# Designing a minibinder for a Clostridium nucleotidyltransferase substrate binding protein

The target was a nucleotidyltransferase substrate binding protein from an unclassified Clostridium.

Target sequence: MMHLTLANINMDISEINTPLSFDILSFNELNKEELIKNILKEGVLYTMGKRLGEKVSDFVKALARLDEALKKDITDDIIIDGIIQRFEFTFEQSWKVMKSYLEEQGIIDEEISPRSTIKIAYKHKIIVDGEIWIEMMLDRNRTSHMYDETIGRNIVERIRKSYIAEFNNLKAFLQTY

Starting binder: MLTEEEKQEKFDRLLDVAEDYTEIQNKFGGDPEKTREFLENGGIKDEEKRKRYLKRFNYLEKEYKDLVKELKEIKKEQ

Predicted structure:
Amino acid sequence: MMHLTLANINMDISEINTPLSFDILSFNELNKEELIKNILKEGVLYTMGKRLGEKVSDFVKALARLDEALKKDITDDIIIDGIIQRFEFTFEQSWKVMKSYLEEQGIIDEEISPRSTIKIAYKHKIIVDGEIWIEMMLDRNRTSHMYDETIGRNIVERIRKSYIAEFNNLKAFLQTY
Amino acid sequence: MLTEEEKQEKFDRLLDVAEDYTEIQNKFGGDPEKTREFLENGGIKDEEKRKRYLKRFNYLEKEYKDLVKELKEIKKEQ
Repeated sequence: MMHLTLANINMDISEINTPLSFDILSFNELNKEELIKNILKEGVLYTMGKRLGEKVSDFVKALARLDEALKKDITDDIIIDGIIQRFEFTFEQSWKVMKSYLEEQGIIDEEISPRSTIKIAYKHKIIVDGEIWIEMMLDRNRTSHMYDETIGRNIVERIRKSYIAEFNNLKAFLQTY
Repeated sequence: MLTEEEKQEKFDRLLDVAEDYTEIQNKFGGDPEKTREFLENGGIKDEEKRKRYLKRFNYLEKEYKDLVKELKEIKKEQ
């Protein structure tokens, strides 16, 4: 009994944590199943946390690139187009990271739209200034359907005035989690 | 003070109104000011359709602005 238990524990640990080495000193493996179950369960939980961490990293990187573009001289319309494109991508990453957070919290277990994600995020107080998030969604739709110099420059002004602060609020929420 | 359910109802209504308001803007002018100019200045040949769109646009704009004000007041109370 004791000899078999030690062999089971060693083999389980070697299979999961140390793929290049094996301990074959004991060959009776009667109680390894519970240890393997616990290690596999811990591995699944670690993988889920890693997925959210990757989404947070993607969102933070997108926001940083938007911040960089906002520092440039906007006399050139190409800069305006670049800011709007980075805003679109940052907004995309923002609702995806909120969706991933809601999945990790067990609040949702199905695919949901950006629209539904924002509604649920407001309900669960992930976002507080809900009207600003709705305004961002409106501007996201404008850049998809209609684009002229005046509209584009007004969107950039709203990004500077309001939207960057909301993205930073979401970043702070996710990083203090 | 509004309940959390009442706050959510106002947010959900604003989202619905905002989508309809933006849809009309995307169809005609791209922003509220250009959309109003288009509808007021004979942008649609059918006058009954044009007037109907203009009335709907005015209604949605007012409701959108009213709901935004309400949500801002809710935030200030916290």

All structures and binding outcomes here were predicted by computer, and none was measured experimentally.

## Helix 1 and the pocket around target Y122

The first mutant of the binder was F11Q+D16K+P32L. F11 lay against target I118, K119, Y122, G130 and I134, D16 formed a salt bridge with target R115, and P32 grazed target R142. Predicted binding was greatly reduced, and the complex could not be modelled reliably. Glutamine probably suited the largely nonpolar pocket poorly, and lysine may have repelled the arginine.

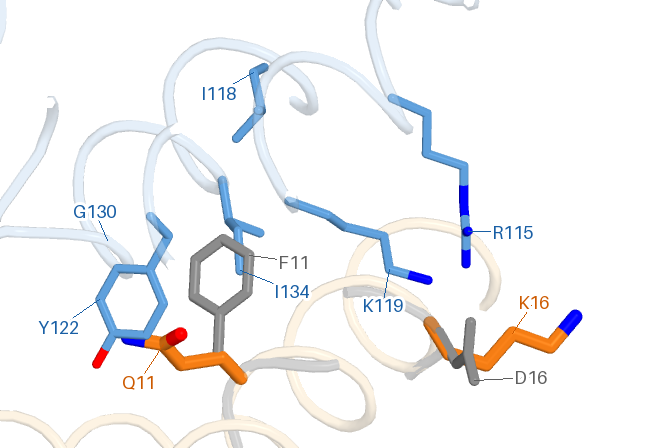
F11Q and D16K are overlaid on the earlier pose near target R115, Y122 and I134, with old side chains gray, new ones orange and target residues blue. The close-ups each come from a single predicted structure, whose polar contacts are dashed; the text goes by what most predictions agree on, which may be fewer bonds.

F11L+D31V changed the same pocket residue along with loop residue D31, which rested on target I151. This mutant was predicted to bind more weakly than the start. V31 still met I151, while L11 kept target Y122, G130 and I134 but lost I118 and K119. Binder L15 and E19 also left target M137. Leucine was likely too small to span the pocket.

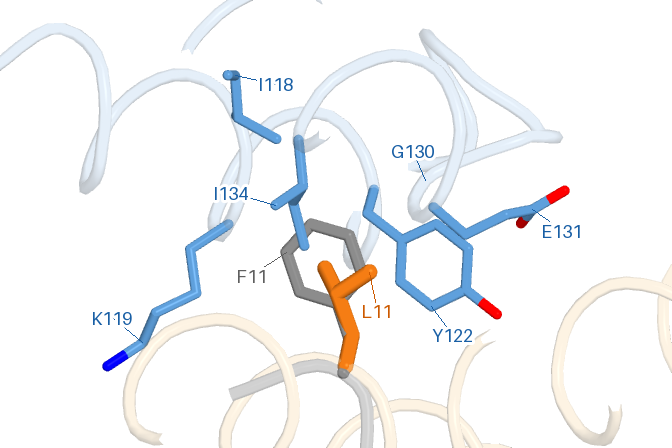
F11L is shown with target I118, K119, Y122 and I134.

F11Q+L14M altered F11 and its helical neighbor L14, which sat on target E131 and I134. It scored far below the start and gave no trustworthy pose. Methionine is a conservative replacement for leucine, so suspicion fell mainly on the polar glutamine.

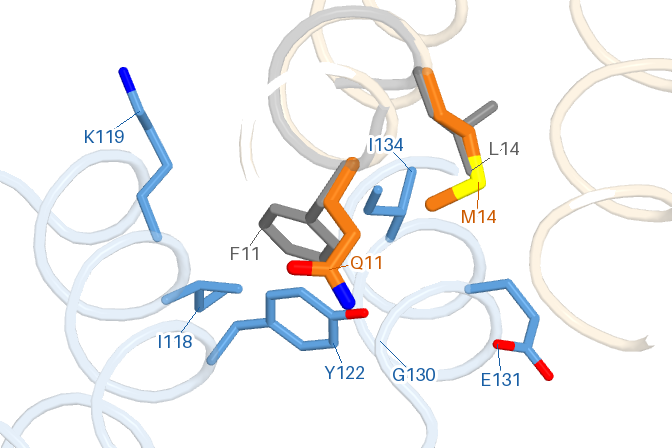
F11Q and L14M are overlaid on the earlier pose beside target Y122, E131 and I134.

In K7R+F11Y+L15F, the F11 swap was joined by changes to K7, which brushed target Y122, and L15, which contacted target R115, K119 and I134. A large predicted loss followed, with the binder's placement uncertain. The added hydroxyl at 11 or the bulkier ring at 15 may have crowded the site.

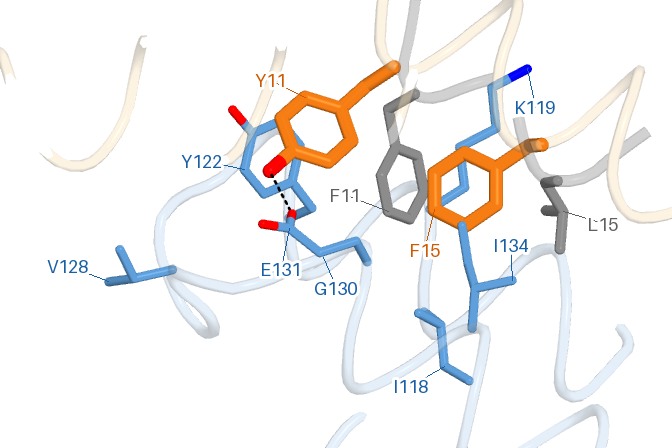
L15F and F11Y are shown near target I118, K119, Y122 and I134.

## The two ends of helix 1

N26H+D31N replaced N26, which leaned on target H145, and D31, the partner of target I151. It was far inferior to the start by the score. Yet H26 touched both target N141 and H145, and N31 stayed on I151, so the contacts did not explain the drop.

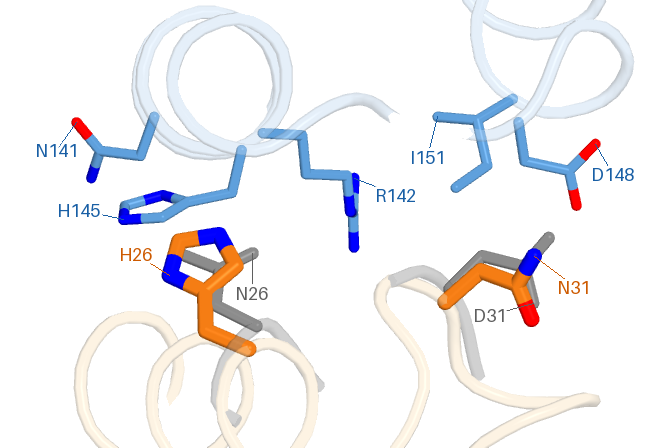
N26H and D31N are shown with target N141, H145 and I151.

At the opposite end, E4W+F11Q changed E4, which made a salt bridge with target K125, together with the pocket phenylalanine. The mutant was predicted to bind much more weakly, and no dependable pose emerged. Tryptophan could not supply the charge pair, but earlier F11Q mutants had fared similarly with E4 intact, so its own cost was unclear.

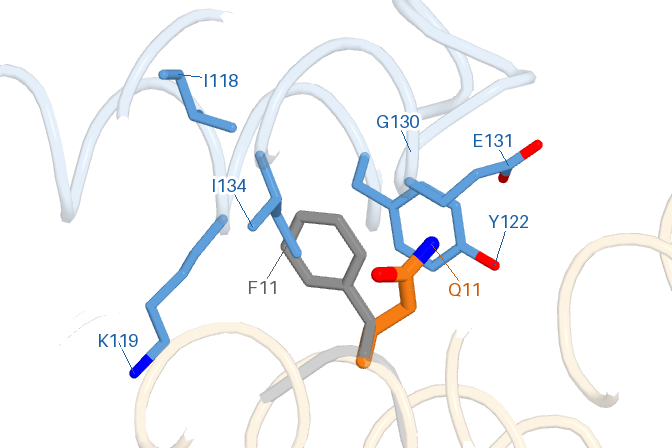
F11Q is overlaid on the earlier pose among target I118, Y122 and I134.

## The middle of the interface and helix 3

A18I+D31H+V68N involved A18 on target L138, D31 on target I151, and V68, which only skimmed target E131. Predicted binding was reduced, leaving the start as the running best. I18 reached target I134, M137 and L138, H31 kept I151, and N68 contacted target E131 and hydrogen-bonded to E135. However, binder L14 lost E131, and E19 lost its packing against target R115 and M137. The branched isoleucine may have wedged helix 1 away from its other partners.

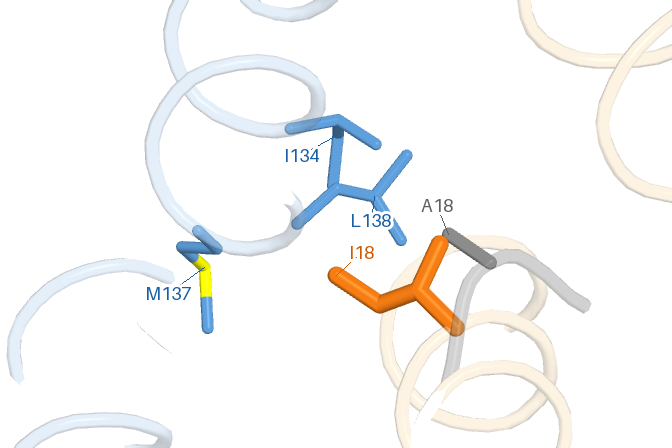
A18I is shown against target I134, M137 and L138.

Next came T22N+L71F+K75R. T22 rested on target L138, L71 lightly touched target Y122 and E131, and K75 formed salt bridges with target D129 and E131. The result was a predicted gain, and this mutant became the running best. N22 stayed on L138 and added a hydrogen bond to its backbone, F71 settled against Y122 and E131, and R75 preserved the salt bridges. Elsewhere, binder D12 paired with target K119, although Q8, L15 and K72 each gave up an interaction. The new hydrogen bond and the ring's longer reach were both plausible contributors, but no swap was tested alone.

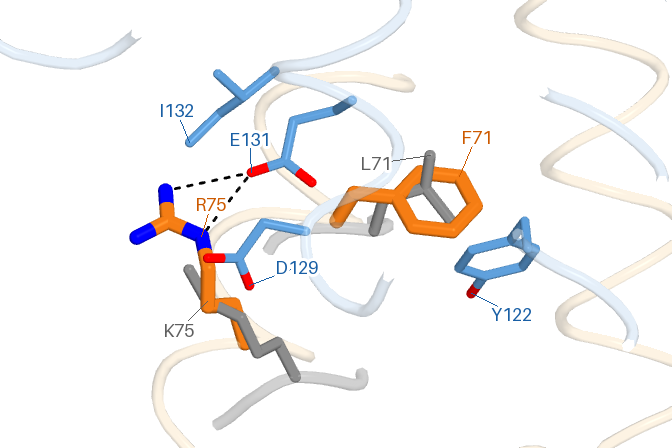
K75R and L71F are shown beside target Y122, D129 and E131.

L14F+N26L was built on that design. L14 lay on target E131 and I134, while N26 by then touched target R142, hydrogen-bonded to the backbone of target N141, and used its own backbone to bond with target H145. The mutant was predicted to bind more tightly and took over as the running best. F14 kept the same partners, and L26 nestled against N141, R142 and H145 with the backbone bond intact. Binder N22 now hydrogen-bonded to N141, though the D12 salt bridge and F71's contact with E131 were among the losses. Both swaps probably buried more nonpolar surface, since even polar target residues offer carbon atoms to pack against.

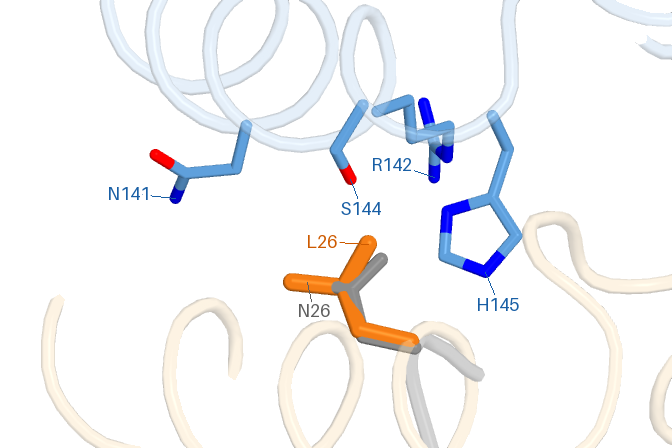
N26L is shown with target N141, R142 and H145.

F11Q+F71V+I74M changed the pocket residue and two on helix 3: F71, which lay against target Y122, and I74, which just reached it. This mutant scored far below the running best and could not be placed with confidence. Removing both aromatic rings presumably left Y122 poorly covered.

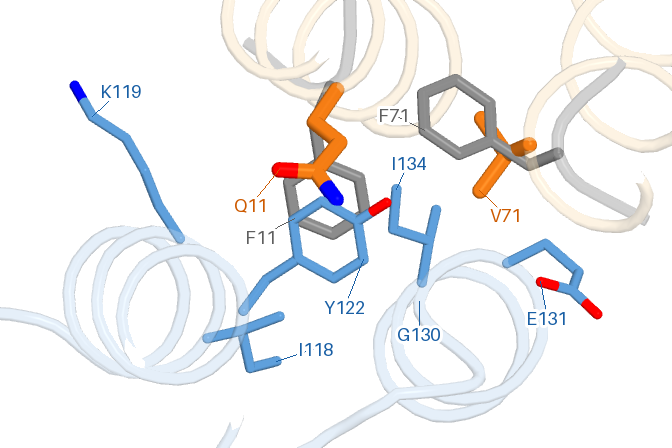
F11Q and F71V are overlaid on the earlier pose around target Y122, E131 and I134.

In D12E+N22Q+V68T, the original D12 touched target K119, N22 contacted target L138 and hydrogen-bonded to N141, and V68 grazed target E131 and E135. Predicted binding was essentially unchanged, and the swaps were not kept. E12 made a salt bridge with K119, Q22 added a bond to the L138 backbone, and T68 met E131, while binder L26 lost N141. The new polar interactions may only have repaid the cost of displacing water and ordering longer side chains.

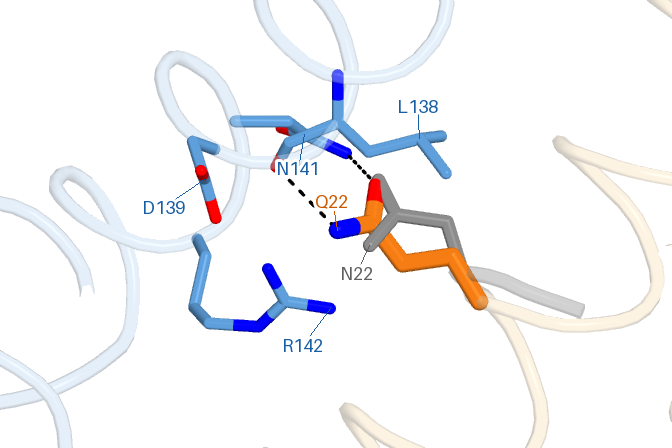
N22Q is shown near target L138, N141 and R142.

## Along the contact face of helix 1

F14D+A18G+L26N replaced F14 on target E131 and I134, A18 on target L138, and L26 on target N141, R142 and H145. It was far inferior to the running best by the score. D14 put a negative charge next to E131, G18 scarcely reached target M137 and L138, and N26 hydrogen-bonded to N141 and H145. The binder shifted, separating its N22, Q25 and D31 from target L138, R142 and I151, respectively. Charge repulsion, lost packing and glycine's tendency to loosen helices could all have contributed.

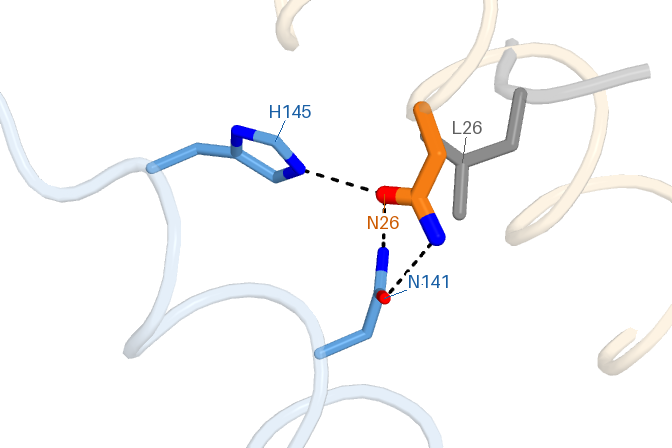
L26N is shown with target N141 and H145, with the old binder overlaid on the new pose.

F11Q+I74V paired the pocket swap with a trim of I74, a marginal neighbor of target Y122. Predicted binding was sharply reduced, and no reliable pose was found. Because the second swap was so mild, this was the clearest suggestion that position 11 could not accept glutamine.

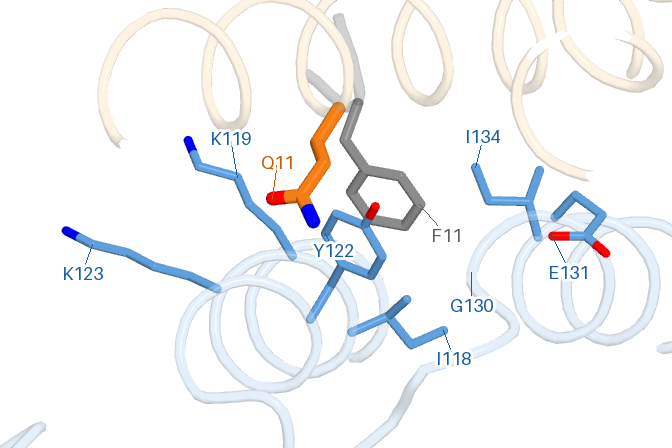
F11Q is overlaid on the earlier pose beside target I118, K119, Y122 and I134.

F14N+D16E+I74D changed F14 on target E131 and I134, D16 in its salt bridge with target R115, and I74 at the edge of target Y122. A large predicted loss resulted. N14 retained only I134, E16 hardly touched R115, and D74 had no consistent partner. Binder F11 also slipped off target I118. The missing ring at 14 likely mattered, and the broken salt bridge showed that keeping a charge need not keep its geometry.

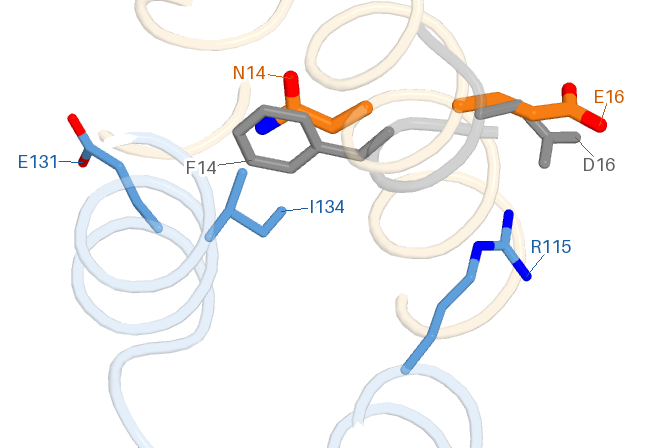
F14N and D16E are shown with target R115, E131 and I134.

F14K+L26N+K72V replaced F14 and K72, both on target E131, and L26, which lay along target N141, R142 and H145. This mutant was predicted to bind much more weakly than the running best. K14 formed a salt bridge with E131 and still touched target I134, N26 regained its bond to the N141 backbone, and V72 lost steady contact. Binder F11, N22 and D31 also lost interactions. A complementary charge apparently could not make up for the packing lost across these swaps.

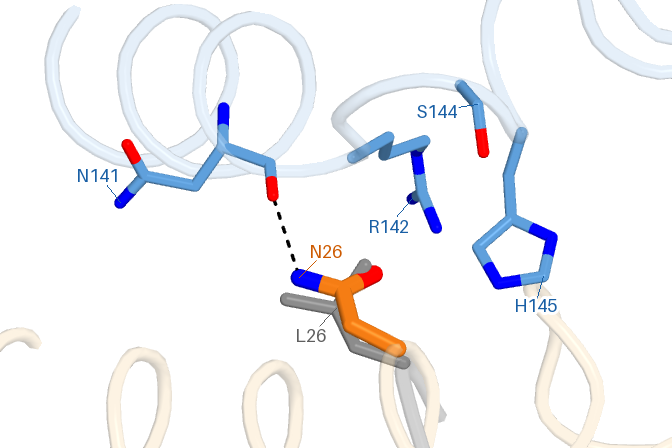
L26N is shown beside target N141, R142 and H145.

## What the target wants from a binder

The best design overall carried L14F+T22N+N26L+L71F+K75R. It scored far above the start, and its interface was modelled with confidence.

Final binder: MLTEEEKQEKFDRFLDVAEDYNEIQLKFGGDPEKTREFLENGGIKDEEKRKRYLKRFNYLEKEYKDLVKEFKEIRKEQ

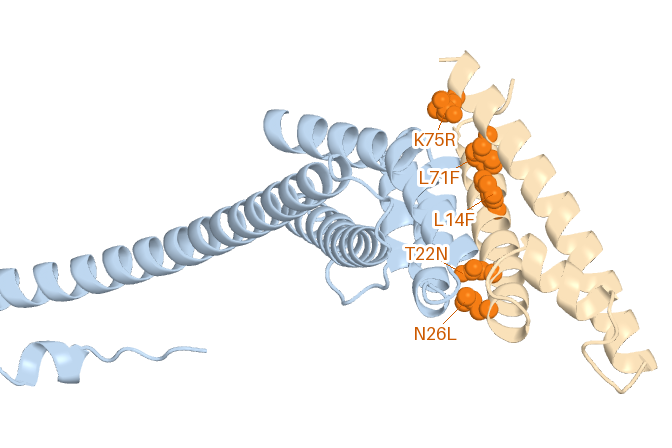
The final complex is shown with the target pale blue, the binder pale orange and the side chains that differ from the start as orange spheres.

The predictions favored a nonpolar core on helix 1, with binder F11 spanning target I118, K119, Y122, G130 and I134, and F14 and L15 alongside it on I134. They also favored a small binder A18 over target L138, an amide at 22 near target N141, leucine at 26 against target N141, R142 and H145, and phenylalanine at 71 on target Y122. Around this core, the best design kept complementary charges: binder E4 with target K125, D16 and E19 with target R115, K34 with target D148, and R75 with target D129 and E131.

The predictions argued against replacing binder F11, especially with glutamine, and against polar or charged side chains at 14. Every mutant that altered binder A18 or D31 also scored lower. Since swaps always came in combination, these preferences remained inferences, but extra salt bridges and hydrogen bonds did not reliably improve predicted binding, particularly when they came at the expense of packing.